# A minibinder against a YbaK/EbsC family protein

The target was a YbaK/EbsC family protein from Weissella confusa.

Target sequence: MIAGYAGTRTKTLLLNNSNKTEYYLVVMSDNVRLDLKKFQSTVQSTRLSMASPERLKIKLGVTPGSVSIFGLLNNVDHDVHVYFDEQIVSTETLVFHPNDNTQTWFIKTGDVMKFVQEMGFEPNVVAL

Starting binder: MKMKEFKKKLEEHFTLSKKSLKEMKELADKEVKDVLLIPGPGGRYALLISVGGEARIFVARLKKNGEAEKVLQ

Predicted structure:
Amino acid sequence: MIAGYAGTRTKTLLLNNSNKTEYYLVVMSDNVRLDLKKFQSTVQSTRLSMASPERLKIKLGVTPGSVSIFGLLNNVDHDVHVYFDEQIVSTETLVFHPNDNTQTWFIKTGDVMKFVQEMGFEPNVVAL
Amino acid sequence: MKMKEFKKKLEEHFTLSKKSLKEMKELADKEVKDVLLIPGPGGRYALLISVGGEARIFVARLKKNGEAEKVLQ
């Protein structure tokens, strides 16, 4: 436990199905690798792959180093399905780097969830 | 600067939701340490504000005559 705060470092990935009609934004612990086959089974999707830089720009207005839930501001088609790893949701505070500098933001998990809802998306929680 | 004063700066340039204004009012006497403005389409913004030792997220819309960068001055 660091200095009275329990902040969980996160990473955010955008996935798409092969015909690019469905997108999945996955927020998870920074120190864990996403098992794509397990995730596909969990959400009952066909084959998924990492979104290209072009898709990231079109769907979230971001570059590969800057993917975050704040990109949802730019998802005007509302074709991104948002998923949080239950392991990070159980912690009170999540750690984000929302821009391309080294600033670190500690944000309450509840506020992150409320933001996702405020943008018009369901914040799904699953075991990853 | 105190959130109370910062809220006034924000209101010169942004329209804030009733919920956001209520939350800012509750934080009125807390110091604002950092602000990050995250622009979206149609003048919509996410505002990350470090206030009272906590980061808070607000959603706002830039006014027609608003100048987002002026709140950082």

All structures and binding effects described here were predicted by computation, and none was measured.

## The edge of the binder's sheet

The first variant of the binder was Lys30Glu + Glu54Asp. Lys30, in a loop, had no stable contact, while Glu54, on strand 4, formed a salt bridge with the target's Lys108. Predicted binding was improved, and this became the current lead. Asp54 kept the bridge and hydrogen-bonded to target Thr93, and binder Ala55 gained backbone hydrogen bonds with target Phe106 and Lys108. The shorter side chain may have helped the strands pair, although neither substitution was tested alone.

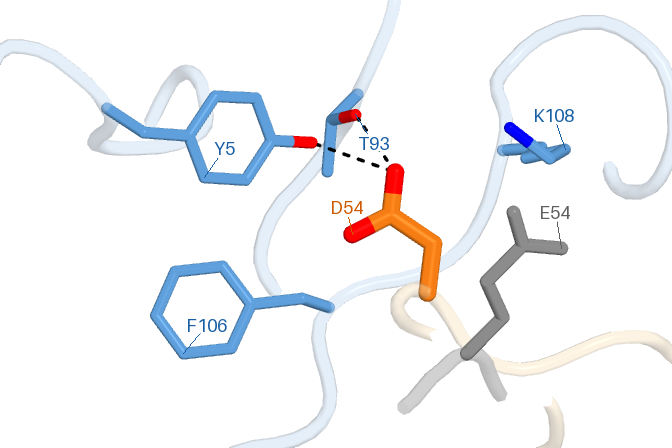
Glu54Asp, with the old side chain gray, the new one orange, and target Tyr5, Thr93, Phe106 and Lys108 blue. The close-ups each come from a single predicted structure, whose polar contacts are dashed; the description keeps to bonds found in a majority of the models.

## The hydrophobic center

Glu23Leu + Ile57Thr replaced a helix 2 glutamate near the target's like-charged Asp111 and a strand 4 isoleucine nestled among target Phe70, Ile107, Asp111, Val112 and Phe115. The variant was predicted to bind far worse than the current lead. Leu23 made no lasting contact, and Thr57 reached only Ile107 and Phe115. Smaller and more polar, threonine probably filled this greasy pocket poorly.

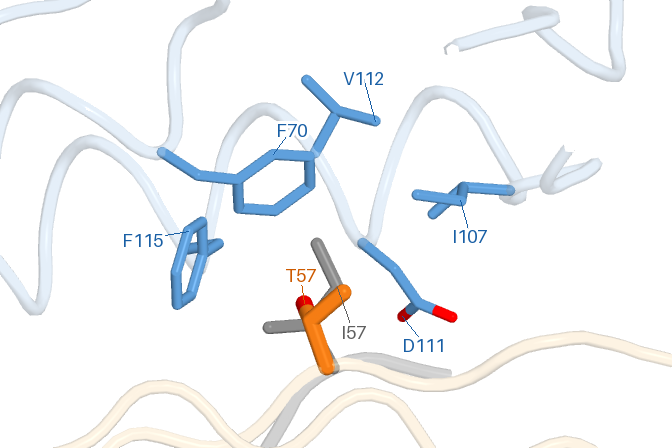
Ile57Thr among target Phe70, Ile107, Asp111, Val112 and Phe115.

In Ser17Tyr + Leu48Ile, the loop serine had no regular partner, whereas the strand 3 leucine rested against target Phe70, Pro98, Trp105 and Ile107. The pair underperformed badly in silico, and the binder could not be placed reliably. Branching nearer the backbone may have spoiled the fit at position 48, but the bulky tyrosine could also have been responsible.

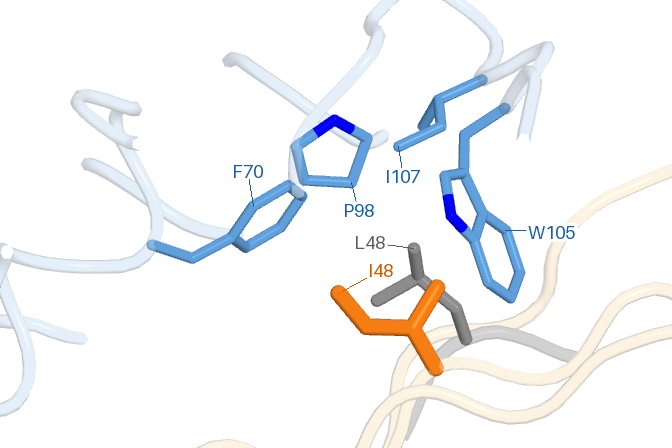
Leu48Ile with target Phe70, Pro98, Trp105 and Ile107.

## Along the target's helix

Lys19Thr + Leu47Ile altered a helix 2 lysine that grazed target Lys114 and Glu118, and a strand 3 leucine without stable target contacts. The variant outperformed the current lead in silico and replaced it. Thr19 only brushed Glu118, and Ile47 gained no partner. Removing a positive charge near Lys114 might have helped, but the contacts gave no clear explanation.

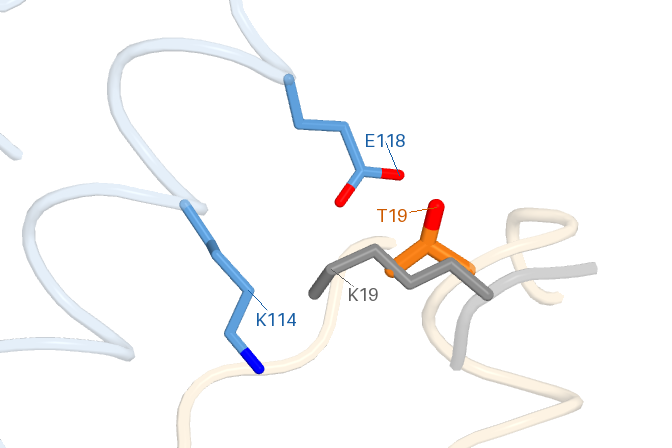
Lys19Thr near target Lys114 and Glu118.

Ala46Phe + Asp54Tyr introduced two aromatic rings. Ala46, on strand 3, had touched target Phe70 and Phe115, and Asp54 had engaged target Thr93 and Lys108. Predicted binding was sharply reduced. Phe46 met Leu73, Phe115, Glu118 and Met119 on the target but left Phe70, while Tyr54 gave up the hydrogen bond and salt bridge. Binder Ser17, Pro41 and Arg44 also lost contacts, suggesting that added bulk pushed the surfaces apart.

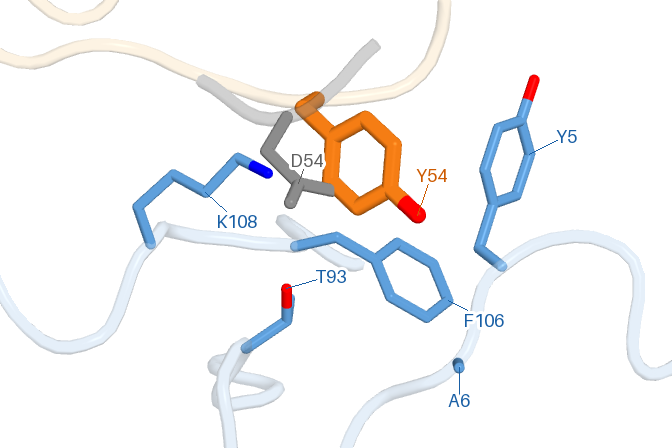
Asp54Tyr with target Tyr5, Thr93, Phe106 and Lys108.

## Around the target's Trp105, Lys108 and Asp111

Asp54Met + Arg56Tyr exchanged two strand 4 residues that formed salt bridges with target Lys108 and Asp111, respectively. By the model, the variant was less likely to bind. Met54 lay against target Thr93, Phe106, Ile107 and Lys108, but Tyr56 scarcely reached Asp111, and binder Ala55 lost its backbone bond to Lys108. The new packing apparently did not repay the combined polar losses.

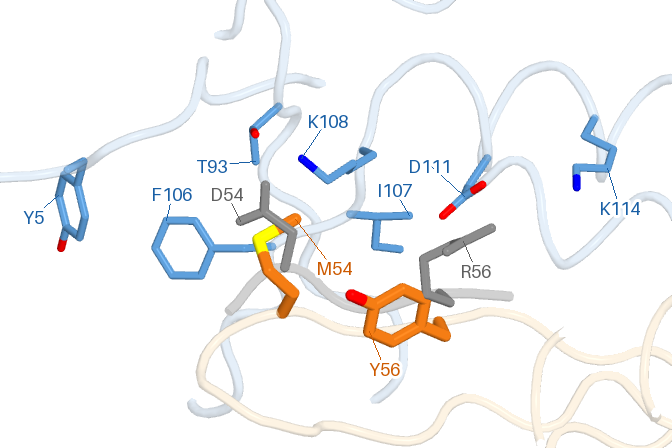
Asp54Met + Arg56Tyr facing target Thr93, Phe106, Ile107, Lys108 and Asp111.

Leu36Phe + Arg56His changed a strand 2 leucine lying on target Pro98 and Trp105, along with the arginine paired with target Asp111. The substitutions were predicted to diminish binding greatly. Phe36 kept the leucine's partners and added target Asp100 and Gln103, whereas His56 made only glancing contact with Asp111. Short and mostly uncharged, histidine was probably a poor stand-in for arginine, though the larger ring at 36 may have contributed.

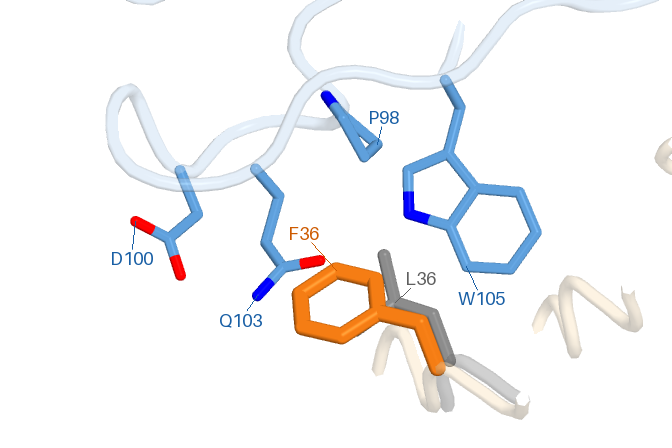
Leu36Phe beside target Pro98, Asp100, Gln103 and Trp105.

Val35Trp + Ser50Met enlarged residues on strands 2 and 3 that both skimmed target Trp105. This variant was predicted to bind worse. The new side chains still only skimmed that ring, so their size bought no packing, and the contacts left the decline unexplained.

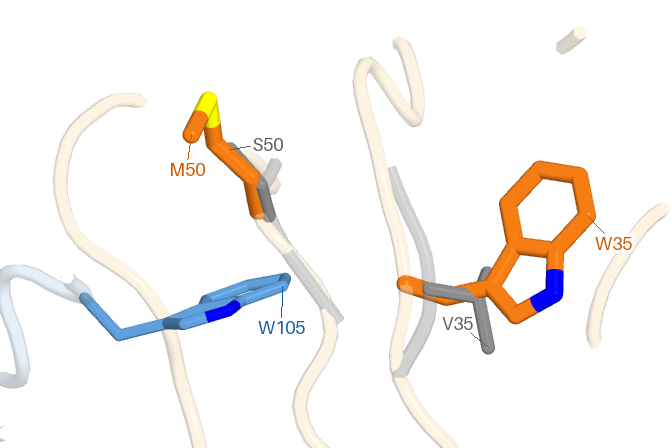
Val35Trp + Ser50Met around target Trp105.

In Glu23Thr + Asp54Ile, the glutamate had bridged to target Lys114 while sitting near target Asp111, and the aspartate had bonded to target Thr93 and Lys108. The pair was predicted to boost binding and was carried forward in the current lead. Thr23 had no persistent contact, and Ile54 leaned on target Tyr5 and Lys108. Binder Arg56 also no longer lay near the like-charged Lys114. Less repulsion, new nonpolar packing or both may have outweighed the lost salt bridges.

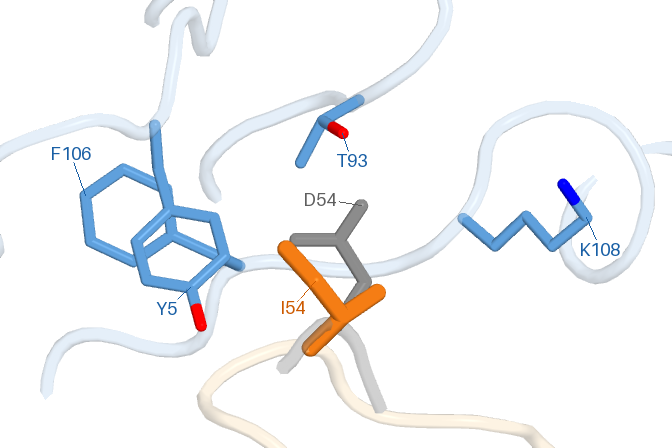
Asp54Ile with target Tyr5, Thr93, Phe106 and Lys108.

## The face of the sheet and its rim

Val35Pro + Arg44Lys replaced the valine at the fringe of target Trp105 and a strand 3 arginine lying along target Leu73 and Met119. Predicted binding was essentially unchanged, and the current lead was retained. Pro35 had no stable contact, while Lys44 kept both of the arginine's partners, probably because either residue offers a long hydrocarbon stem.

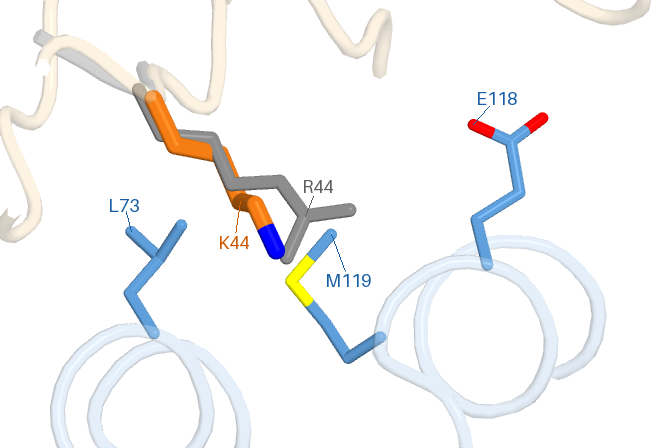
Arg44Lys near target Leu73, Glu118 and Met119.

Arg56His + Val59Lys altered the partner of target Asp111 and a strand 4 valine seated against target Phe115, Glu118 and Met119. The model made this variant much less likely to bind. His56 lost the salt bridge, and Lys59 retained only Met119. Placing a charge on a largely nonpolar patch probably compounded the loss of the bridge.

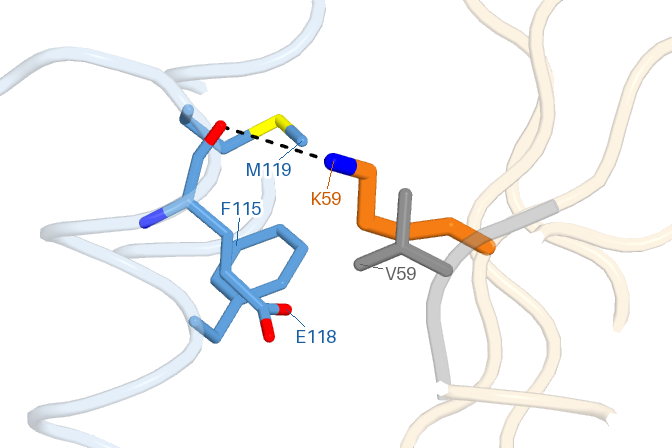
Val59Lys with target Phe115, Glu118 and Met119.

Both substitutions in Tyr45Leu + Leu48Lys fell on strand 3, where Tyr45 just reached target Leu73 and Leu48 covered target Phe70, Pro98 and Trp105. Predicted binding was greatly reduced. Leu45 remained marginal, but Lys48 held only Trp105, and binder Asp34, Leu36 and Ala55 lost contacts as well. The likely cause was the cost of burying lysine's charge in the hydrophobic center.

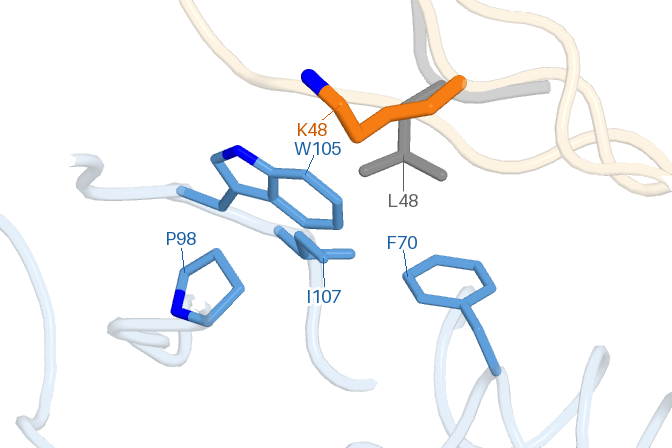
Leu48Lys among target Phe70, Pro98, Trp105 and Ile107.

Ala46Phe + Gly53Ala enlarged the alanine facing target Phe70 and Phe115 and a loop glycine that brushed target Ile2 and Phe106. In silico, it underperformed the current lead by a wide margin. Ala53 settled against Ile2, while Phe46 again traded Phe70 for target Leu73, Glu118 and Met119. Binder Ser17, Arg44 and Val59 lost contacts. Similar disruption in both Phe46 variants suggested that the ring was too large for this site.

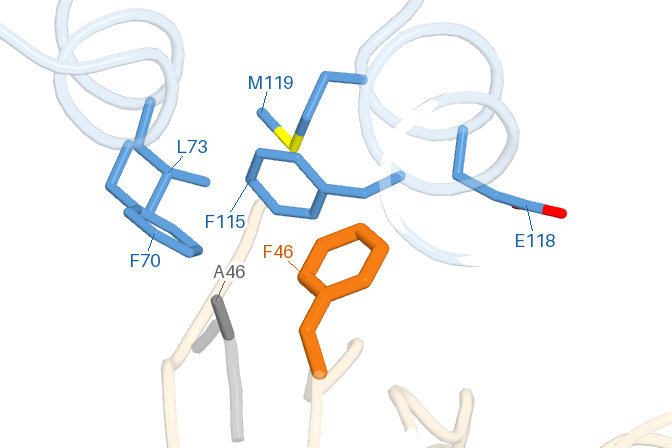
Ala46Phe with target Phe70, Leu73, Phe115, Glu118 and Met119.

Ala46Ser + Ile49Phe changed the same alanine and a strand 3 isoleucine in slight contact with target Trp105. The variant was predicted to bind far worse, and no dependable arrangement of the complex emerged. A hydroxyl may have been unwelcome between the target's aromatic rings, or Phe49 may have disturbed the binder's fold.

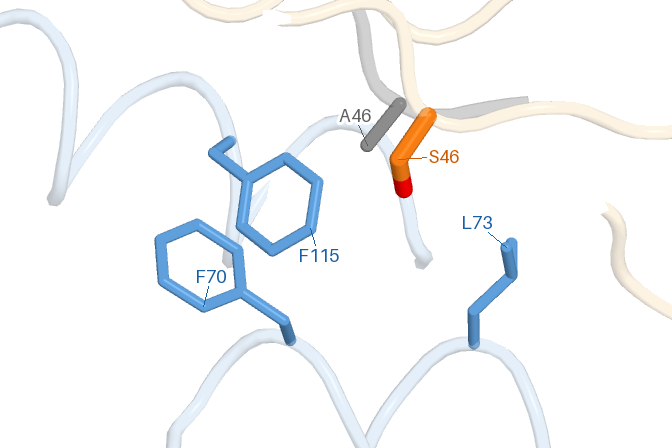
Ala46Ser beside target Phe70, Leu73 and Phe115.

## The paired strands and adjoining loop

Asp34Glu + Ala55Glu involved two residues resting on target Trp105, from strands 2 and 4. Ala55 also touched target Ile107 and made backbone hydrogen bonds with target Phe106 and Lys108. Together the substitutions were predicted to diminish binding severely. Glu34 stayed on Trp105, while Glu55 added a hydrogen bond to the Phe106 backbone but lost Ile107 and the Lys108 bond. Looser strand pairing may have contributed.

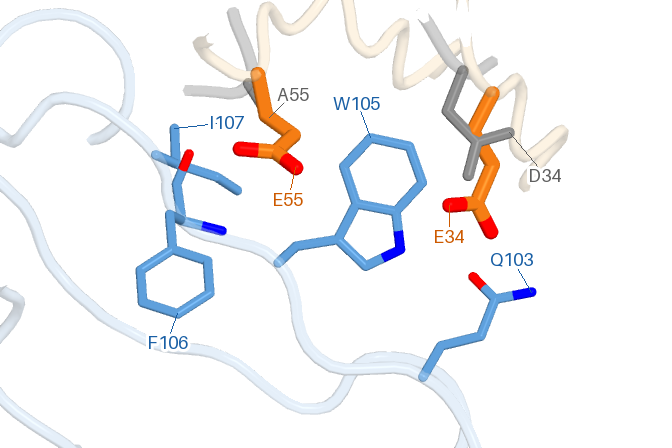
Asp34Glu + Ala55Glu with target Gln103, Trp105, Phe106 and Ile107.

Gly52Arg + Ala55Glu combined the same change to the strand-pairing alanine with replacement of a loop glycine that had no regular partner. Predicted binding was about the same, so the current lead stood. Arg52 formed a backbone hydrogen bond with target Tyr5, and Glu55 again lacked the bond to target Lys108 but kept Ile107. Either Arg52 offset a cost of Glu55, or Glu34 accounted for much of the previous decline.

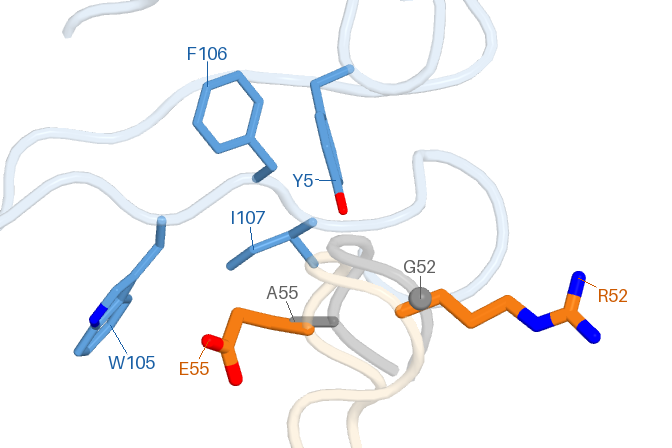
Gly52Arg + Ala55Glu with target Tyr5, Trp105, Phe106 and Ile107.

## The interface as a whole

The best design carried Lys19Thr + Glu23Thr + Lys30Glu + Leu47Ile + Glu54Ile and was predicted to bind far better than the starting binder, with a confidently modelled interface.

Final binder: MKMKEFKKKLEEHFTLSKTSLKTMKELADEEVKDVLLIPGPGGRYAILISVGGIARIFVARLKKNGEAEKVLQ

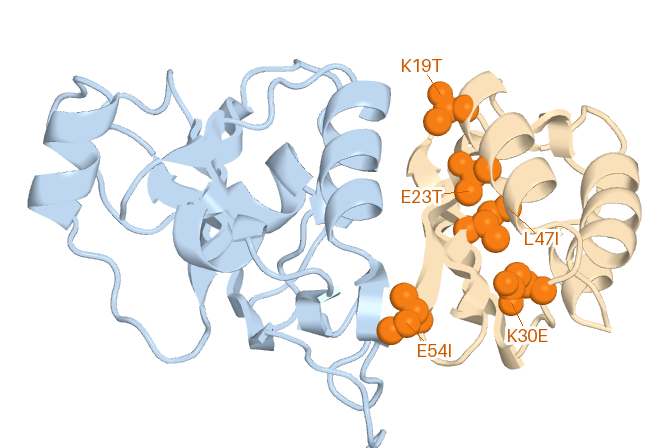
The final complex, with the target pale blue, the binder pale orange and side chains that differ from the start as orange spheres.

The predictions favored a sheet presenting modestly sized nonpolar side chains to the target's Phe70, Leu73, Pro98, Trp105, Ile107 and Phe115. Binder Leu36, Ile38, Ala46, Leu48, Ile57 and Val59 supplied that surface. Beside it, binder Ala55 paired with the target's backbone, and Arg56 offered a long, positive side chain to target Asp111. The rim was more permissive: aspartate and isoleucine at binder position 54 each appeared in an improved variant, as did threonines replacing the charges at 19 and 23, and lysine was tolerated at 44.

The predictions disfavored variants with polar or charged residues at binder positions 46, 48, 57 or 59, phenylalanine at 36 or 46, isoleucine at 48, or loss of Arg56. Because substitutions came in pairs, each of these preferences remained an inference. Overall, a close nonpolar fit with intact strand pairing fared better in the model than larger side chains that simply touched more of the target.